Biochemist: Which surface of the target does the binder cover?

Structural biologist: A largely hydrophobic, helical face of a DUF305 domain-containing protein from Burkholderiales, edged by polar residues and loops. The minibinder lays two helices across it. All structures and binding effects here are computed predictions, not experimental findings.

Biochemist: These are the sequences.

Target: MKNTSHKIILIASTAFFCFGVAAQTKATDPHAGHGSHAGHSSSASSTETATTSTKKYQQINDNMHKSMDIKFTGDADKDFLAAMIPHHQGAVDMAEVVLQHGKNPKIRQLAQEIITMQKKEIAEMKQLLKESK

Starting binder: SKEDELEFLRALIAHNRWFIRWLRRRARAAEGYPRARRIFEAPIGPYEAWAAFYEELKREVEAQ

Folding the sequences together gives this model.
Amino acid sequence: MKNTSHKIILIASTAFFCFGVAAQTKATDPHAGHGSHAGHSSSASSTETATTSTKKYQQINDNMHKSMDIKFTGDADKDFLAAMIPHHQGAVDMAEVVLQHGKNPKIRQLAQEIITMQKKEIAEMKQLLKESK
Amino acid sequence: SKEDELEFLRALIAHNRWFIRWLRRRARAAEGYPRARRIFEAPIGPYEAWAAFYEELKREVEAQ
């Protein structure tokens, strides 16, 4: 049991560390701007032709929020893993959408990294769920 | 295509911010259970760093 707890904390940190390490070795531009509240309250009356991508992102978010609205069992390991899997899947799904239409190489590289690393983490978390019965 | 990339980044930022709030709610619900609280708190800092990185990247794309 102690090994499982350690692995779960490691997985939570690894999801960031894999990408954070890449960001750390590439660039550290601390020109933190502002951006305090770009609360863009543009009254949203947007066009009737919200892009197909916009609808896909909304559907991905809605599905993810539903899947993460789990009933907690009181077992923190299982509850965390059960919520983290759909959270990761949502990020993978968003990355797949942008690869269909996005052309910016930096954004495409980010999307590929998200898909590669988070699919591995999903597989690891599913295995940990099996082991923690 | 620029708009596609911005939509992706906006969605990713919103996704991370929602998840940070979810983690905080779970950690608060686990008060009195230090190990459970630690599990839900551990990712908060990393996801805040991810959100800040995505916001910076969004600004770079907007400037292009």

Each variant is compared with its parent, the best design so far. If the binder carried Glu7Tyr and Arg59Asn, would binding get stronger?

Structural biologist: No, it is predicted to weaken greatly. On the binder's first helix, Glu7 hydrogen-bonds to target Thr51 and Thr54, whereas tyrosine keeps only the packing against target Tyr57. A ring may suit this polar edge poorly. Binder Arg59 hardly reaches the target anyway.

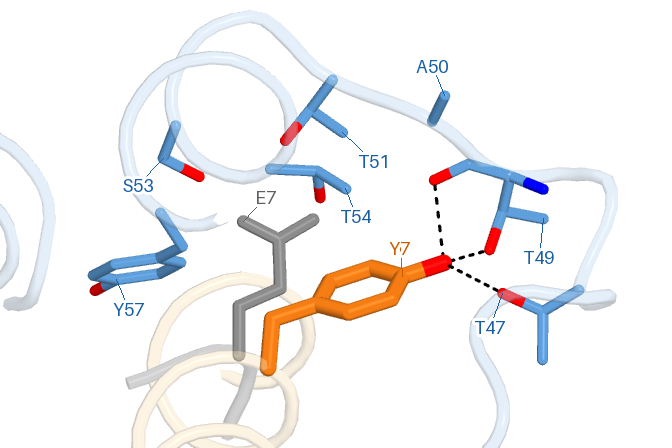
Glu7Tyr near target Thr51, Thr54 and Tyr57, with the old side chain gray, the new orange and target residues blue. These views use one predicted model apiece and draw its polar contacts as dashes; the description keeps to bonds found in a majority of the models.

Biochemist: Is the Glu7Phe, Ala11Met, Phe19Trp variant a stronger binder?

Structural biologist: No, far weaker in prediction, with no reliable placement. Binder Ala11 normally sits against target Tyr57 and Met94, and binder Phe19 against Met68, Met84 and His87. All three side chains grow, so crowding is plausible.

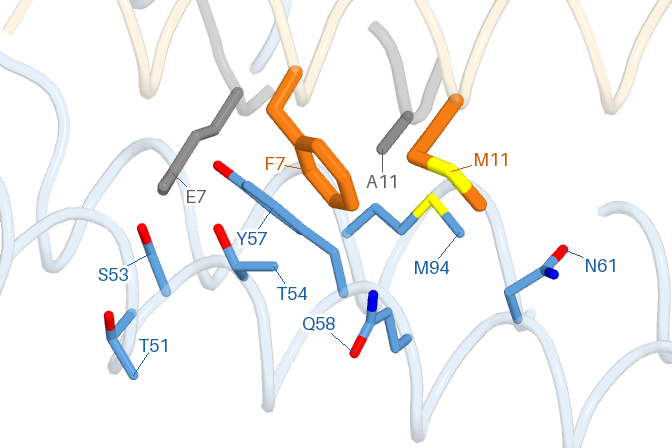
Glu7Phe and Ala11Met near target Thr54, Tyr57 and Met94.

Biochemist: Would Glu7Gln, Phe8Ile and Arg26Glu cost the binder its grip?

Structural biologist: Yes, its predicted grip loosens sharply, again leaving the pose uncertain. Binder Phe8 fills a pocket of target Tyr57, Met94, Ala95, Val98 and Ile107, which isoleucine may underfill. Binder Arg26 rests on target Phe72, so that mutation could also matter.

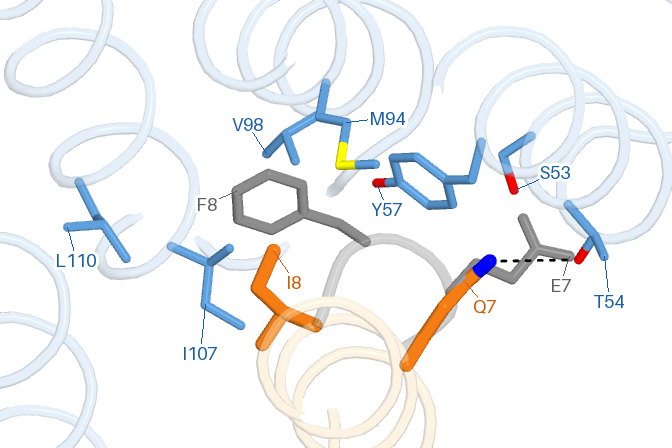
Phe8Ile and Glu7Gln near target Tyr57, Met94 and Val98.

Biochemist: Are Ser1Ala, Phe53Trp and Gln64Met predicted to improve on the parent?

Structural biologist: No, they come out roughly equal. On the binder's second helix, Trp53 trades target Phe19 for Ala23 and Leu110. At the binder's ends, Met64 gives up a hydrogen bond to target Asn104, and Ala1 loses only a glancing contact.

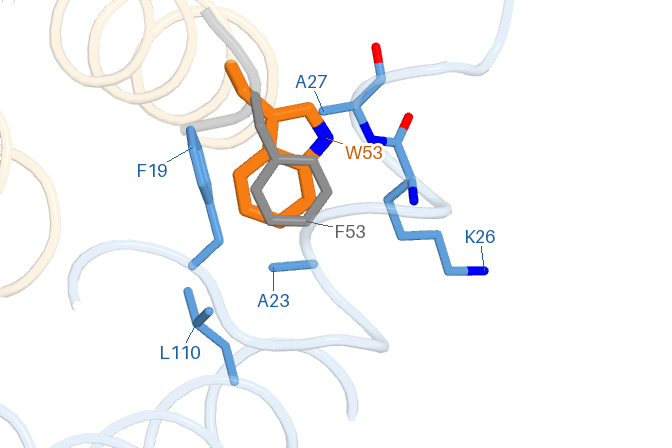
Phe53Trp near target Phe19, Ala23 and Leu110.

Biochemist: Would Arg26Leu with Phe53Trp strengthen binding?

Structural biologist: No, it is expected to weaken instead. Binder Trp53 packs as in the previous variant, so suspicion falls on Leu26. It still touches target Phe72, but binder Trp22 no longer does.

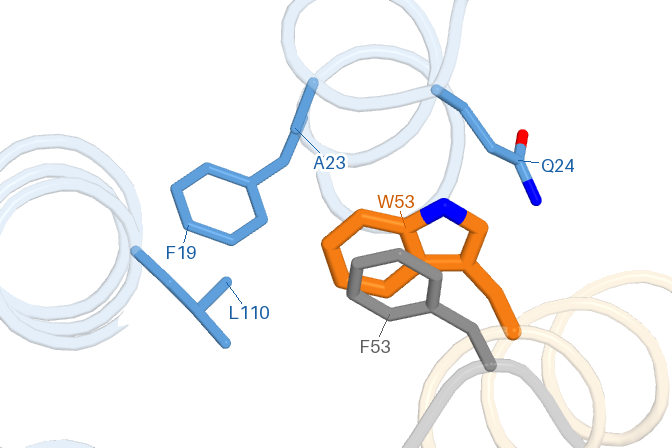
Phe53Trp near target Phe19, Ala23 and Leu110.

Biochemist: Is Leu23Arg, Leu57Phe, Val61Ile a stronger combination?

Structural biologist: No, much weaker as modelled. Binder positions 57 and 61 still meet target Ile107, with Phe57 also reaching Lys106 and Leu110, while Arg23 loses leucine's light touch on target Phe80. The binder shifts, perhaps to accommodate the added bulk.

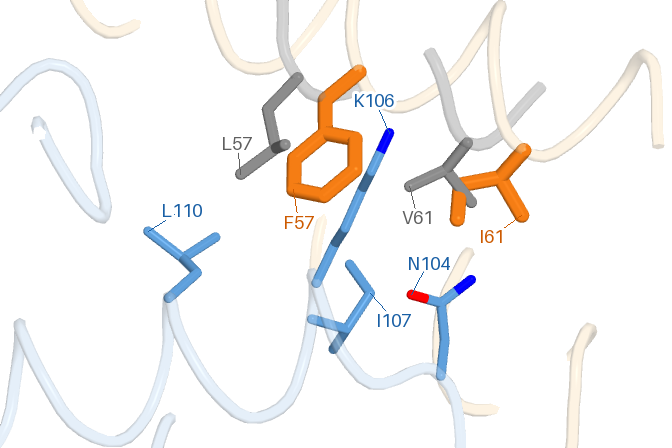
Leu57Phe and Val61Ile near target Lys106, Ile107 and Leu110.

Biochemist: Would a Trp18Tyr, Tyr47Phe variant lose grip?

Structural biologist: No, its predicted grip tightens, and it becomes the parent. Binder Tyr18 keeps target His65 and Met68 and adds Met64. Binder Phe47 gives up the hydroxyl's hydrogen bond to target His87 but packs against both His87 and Met84. Both rings may fit these methionines better, though neither mutation appears alone.

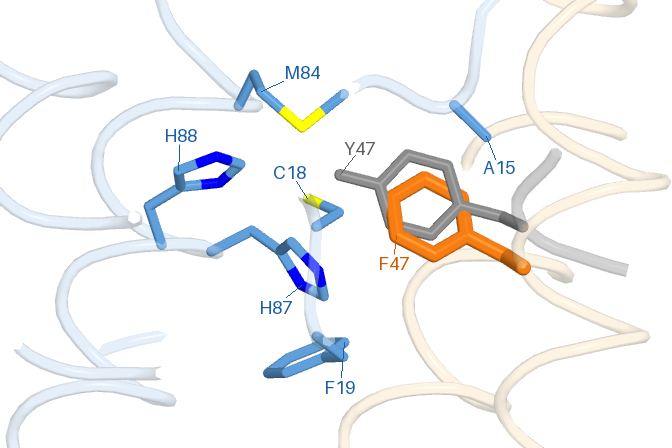
Tyr47Phe near target Met84 and His87.

Biochemist: Are Leu12Met and Tyr18Leu predicted to be an improvement?

Structural biologist: No, a step backward. Binder Met12 packs more closely on target Ala91 and Met94, but Leu18 loses target Met68, which suggests that position needs a ring's reach.

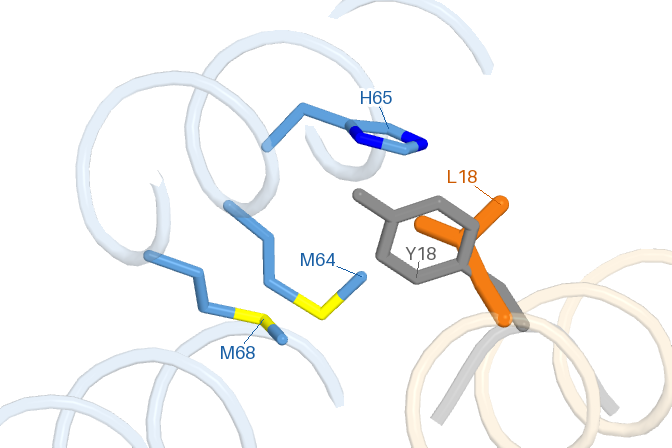
Tyr18Leu near target Met64, His65 and Met68.

Biochemist: With Glu7Ala and Ile39Thr, would binding get stronger?

Structural biologist: No, predicted binding stays about the same. Binder Ala7 drops glutamate's hydrogen bonds but keeps target Tyr57, while Thr39 adds target Ala76 to Phe80. Unless the effects cancel, those bonds are dispensable, and bulk better explains the earlier trouble at position 7.

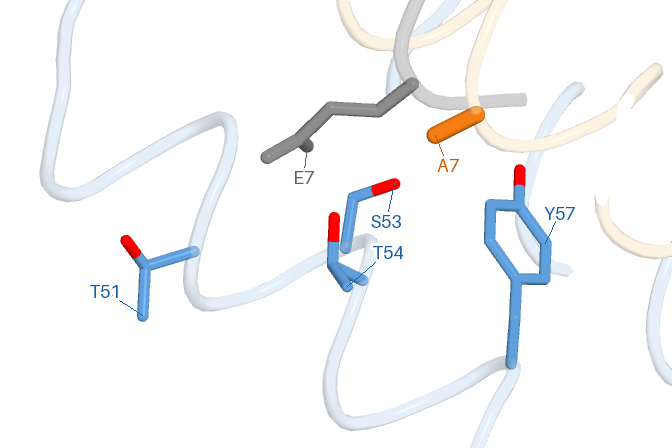
Glu7Ala near target Thr51, Ser53, Thr54 and Tyr57.

Biochemist: Is the His15Phe, Arg37Tyr, Glu60Arg variant stronger than the parent?

Structural biologist: No, it is computed to be far weaker. Binder Phe15 keeps histidine's packing but cannot hydrogen-bond to target His87. Binder Arg60 breaks the salt bridge to target Lys106, putting like charges near each other. Binder position 37 makes no lasting contact either way.

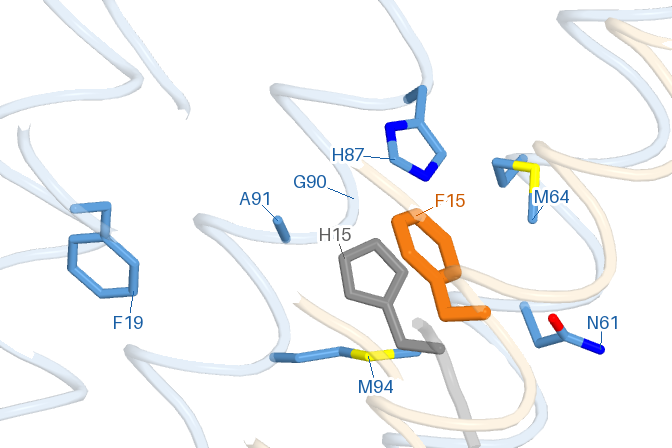
His15Phe near target Met64, His87 and Met94.

Biochemist: Would Glu7Met and Leu23Met loosen the grip?

Structural biologist: Yes, in the prediction it loosens. Binder Met7 lies against target Ala50, Thr54 and Tyr57, another large side chain without hydrogen bonds at this polar edge. Binder Met23 loses the slight contact with target Phe80.

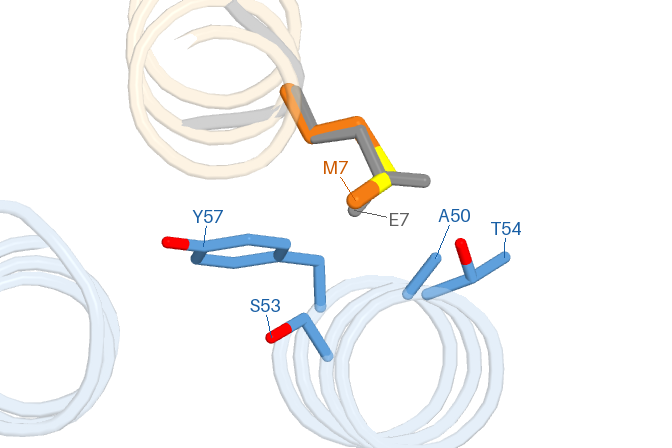
Glu7Met near target Ala50, Thr54 and Tyr57, with the old binder laid onto the new pose.

Biochemist: Are Tyr18Trp, Trp22Met and Pro43His predicted to beat the parent?

Structural biologist: No, they are a step backward. Binder Trp18 keeps tyrosine's partners, but Met22 loses target Met68 and Phe72, retaining only Ala83. His43 keeps target Phe80 and loses Ala12. The missing broad ring at binder position 22 is a likely cost.

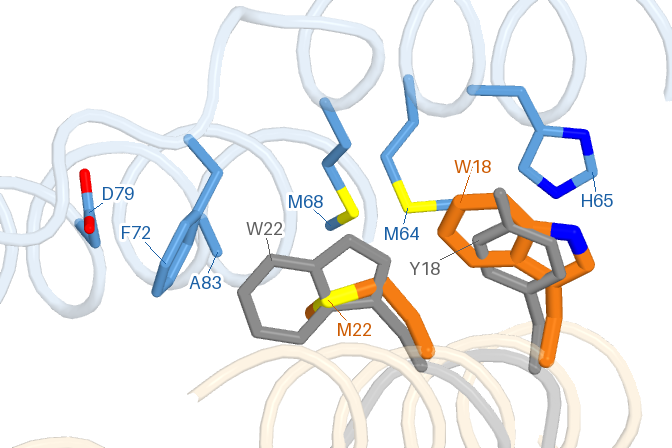
Tyr18Trp and Trp22Met near target Met68, Phe72 and Ala83.

Biochemist: If the binder carried His15Ala and Glu48Gln, would it bind more strongly?

Structural biologist: Yes, it is predicted to, and this is the new parent. Binder Ala15 sheds most of histidine's packing, keeping target Met64 and a backbone hydrogen bond to His87. Binder Asn16 now bonds to His87 too, and Phe8 reaches target Ala111, so the helix may seat better. Binder position 48 stays clear of the target.

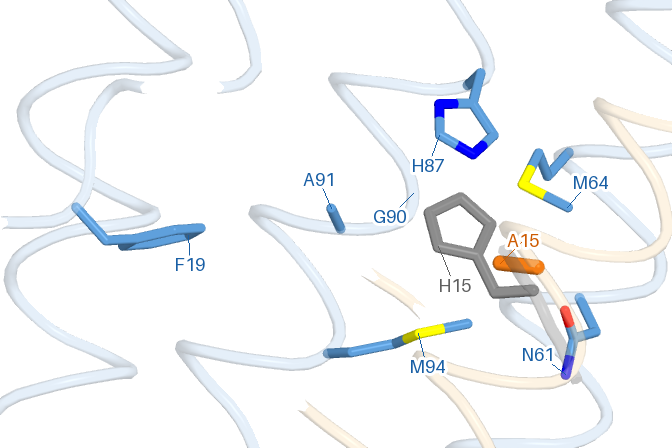
His15Ala near target Met64, His87 and Met94.

Biochemist: Is the Glu5Asp, Ile39Thr, Trp50Glu variant stronger?

Structural biologist: Yes, stronger as modelled, so it takes over as parent. Binder Asp5 preserves hydrogen bonds to the backbone of target Lys103 and Asn104, and Thr39 again adds target Ala76. Glu50 abandons tryptophan's contacts with target Phe16 and Phe19. The binder shifts, bringing its own Phe19 onto target Phe80, but the contacts don't clearly explain the gain.

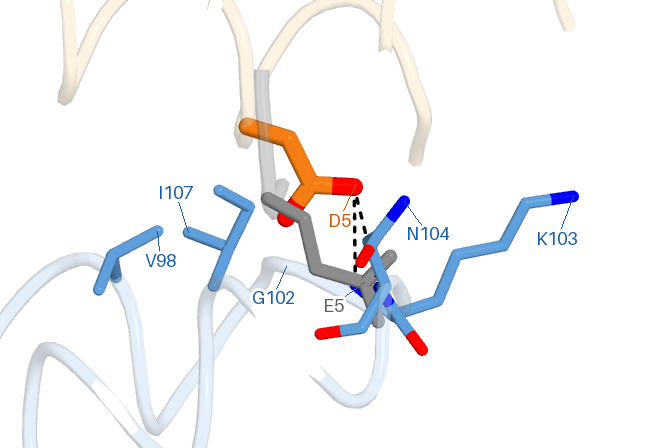
Glu5Asp near target Gly102, Lys103 and Asn104.

Biochemist: Would an Ala36Leu, Leu57Arg variant lose grip?

Structural biologist: Yes, the predicted loss is large. Binder Leu36 packs against target Ala76, but Arg57 leaves target Ile107, a hydrophobic partner probably ill suited to a charge. The pose moves, and binder Asp5 loses much of its hold on the target loop.

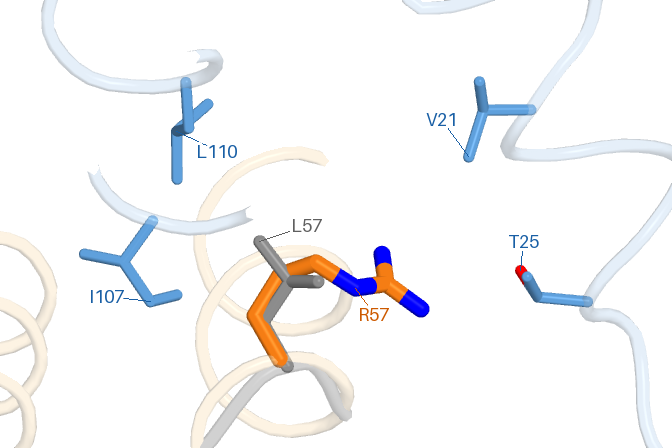
Leu57Arg near target Ile107 and Leu110, with the old binder laid onto the new pose.

Biochemist: Are Leu12Met, Phe19Tyr and Phe40Gln predicted to be an improvement?

Structural biologist: No, a long step backward. Binder Tyr19 and Gln40 both lose target Phe80, although Gln40 hydrogen-bonds to the backbone of target Ala76. Met12 swaps target Ile114 for Met94, and the binder shifts. Polar groups may be unwelcome around Phe80.

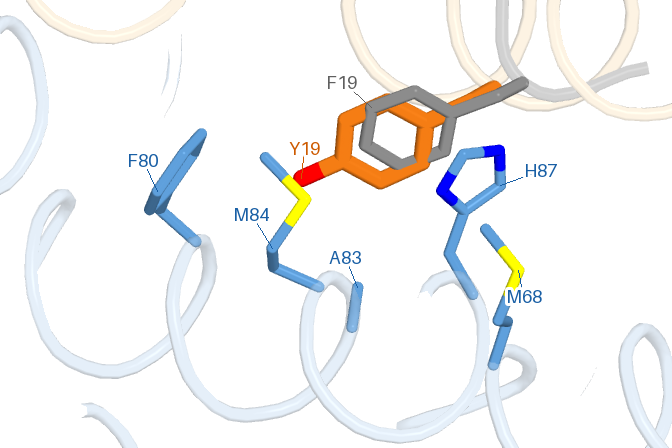
Phe19Tyr near target Met68, Phe80, Met84 and His87.

Biochemist: Would Asp4His, Arg21Lys and Phe47Met strengthen binding?

Structural biologist: No, it is expected to stay about the same, so the parent stands. Binder His4 moves a hydrogen bond from target Thr51 to Ser53, Met47 only grazes target Met84 and His87, and position 21 remains out of contact.

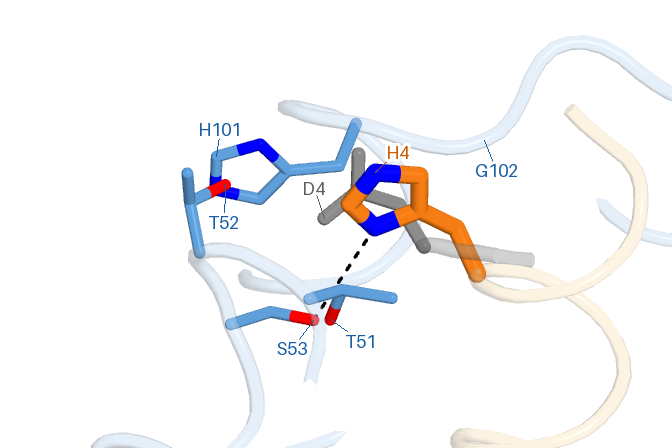
Asp4His near target Thr51, Ser53 and His101.

Biochemist: Which design is best overall?

Structural biologist: The one carrying Glu5Asp, His15Ala, Trp18Tyr, Ile39Thr, Tyr47Phe, Glu48Gln and Trp50Glu. It is predicted to bind far better than the start, with a confidently modelled interface.

Final binder: SKEDDLEFLRALIAANRYFIRWLRRRARAAEGYPRARRTFEAPIGPFQAEAAFYEELKREVEAQ

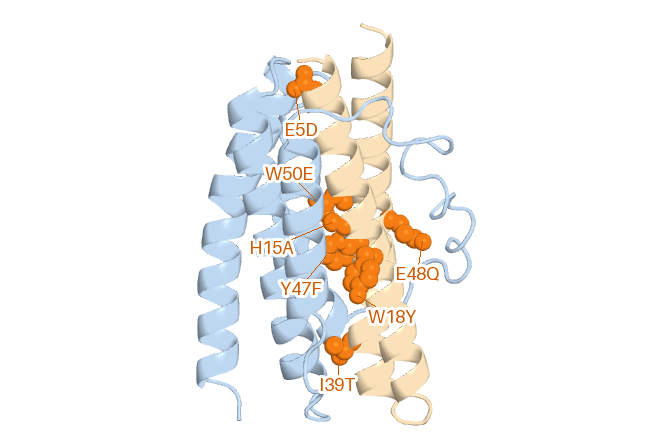
The final complex, with the target pale blue, the binder pale orange and side chains that differ from the start as orange spheres.

Biochemist: What does this target want from a binder?

Structural biologist: The predictions favor an aromatic first helix: binder Phe8 in the pocket by target Tyr57 and Met94, Tyr18 and Trp22 around target Met68, and Phe19 between target Phe80 and His87. Between them, they favor small alanines at binder positions 11 and 15, with Leu12 alongside.

On the binder's second helix, they favor Phe40 against target Phe80 and aliphatic Leu57 and Val61 against target Ile107. At the rim, binder Asp5 holds the target loop's backbone and Glu60 pairs with target Lys106.

Since the mutations come in groups, the warnings are inferences: avoid large hydrophobic side chains at binder position 7, losing the rings at 8, 18 or 22, polar groups at 19 and 40, and positive charge at 57 or 60.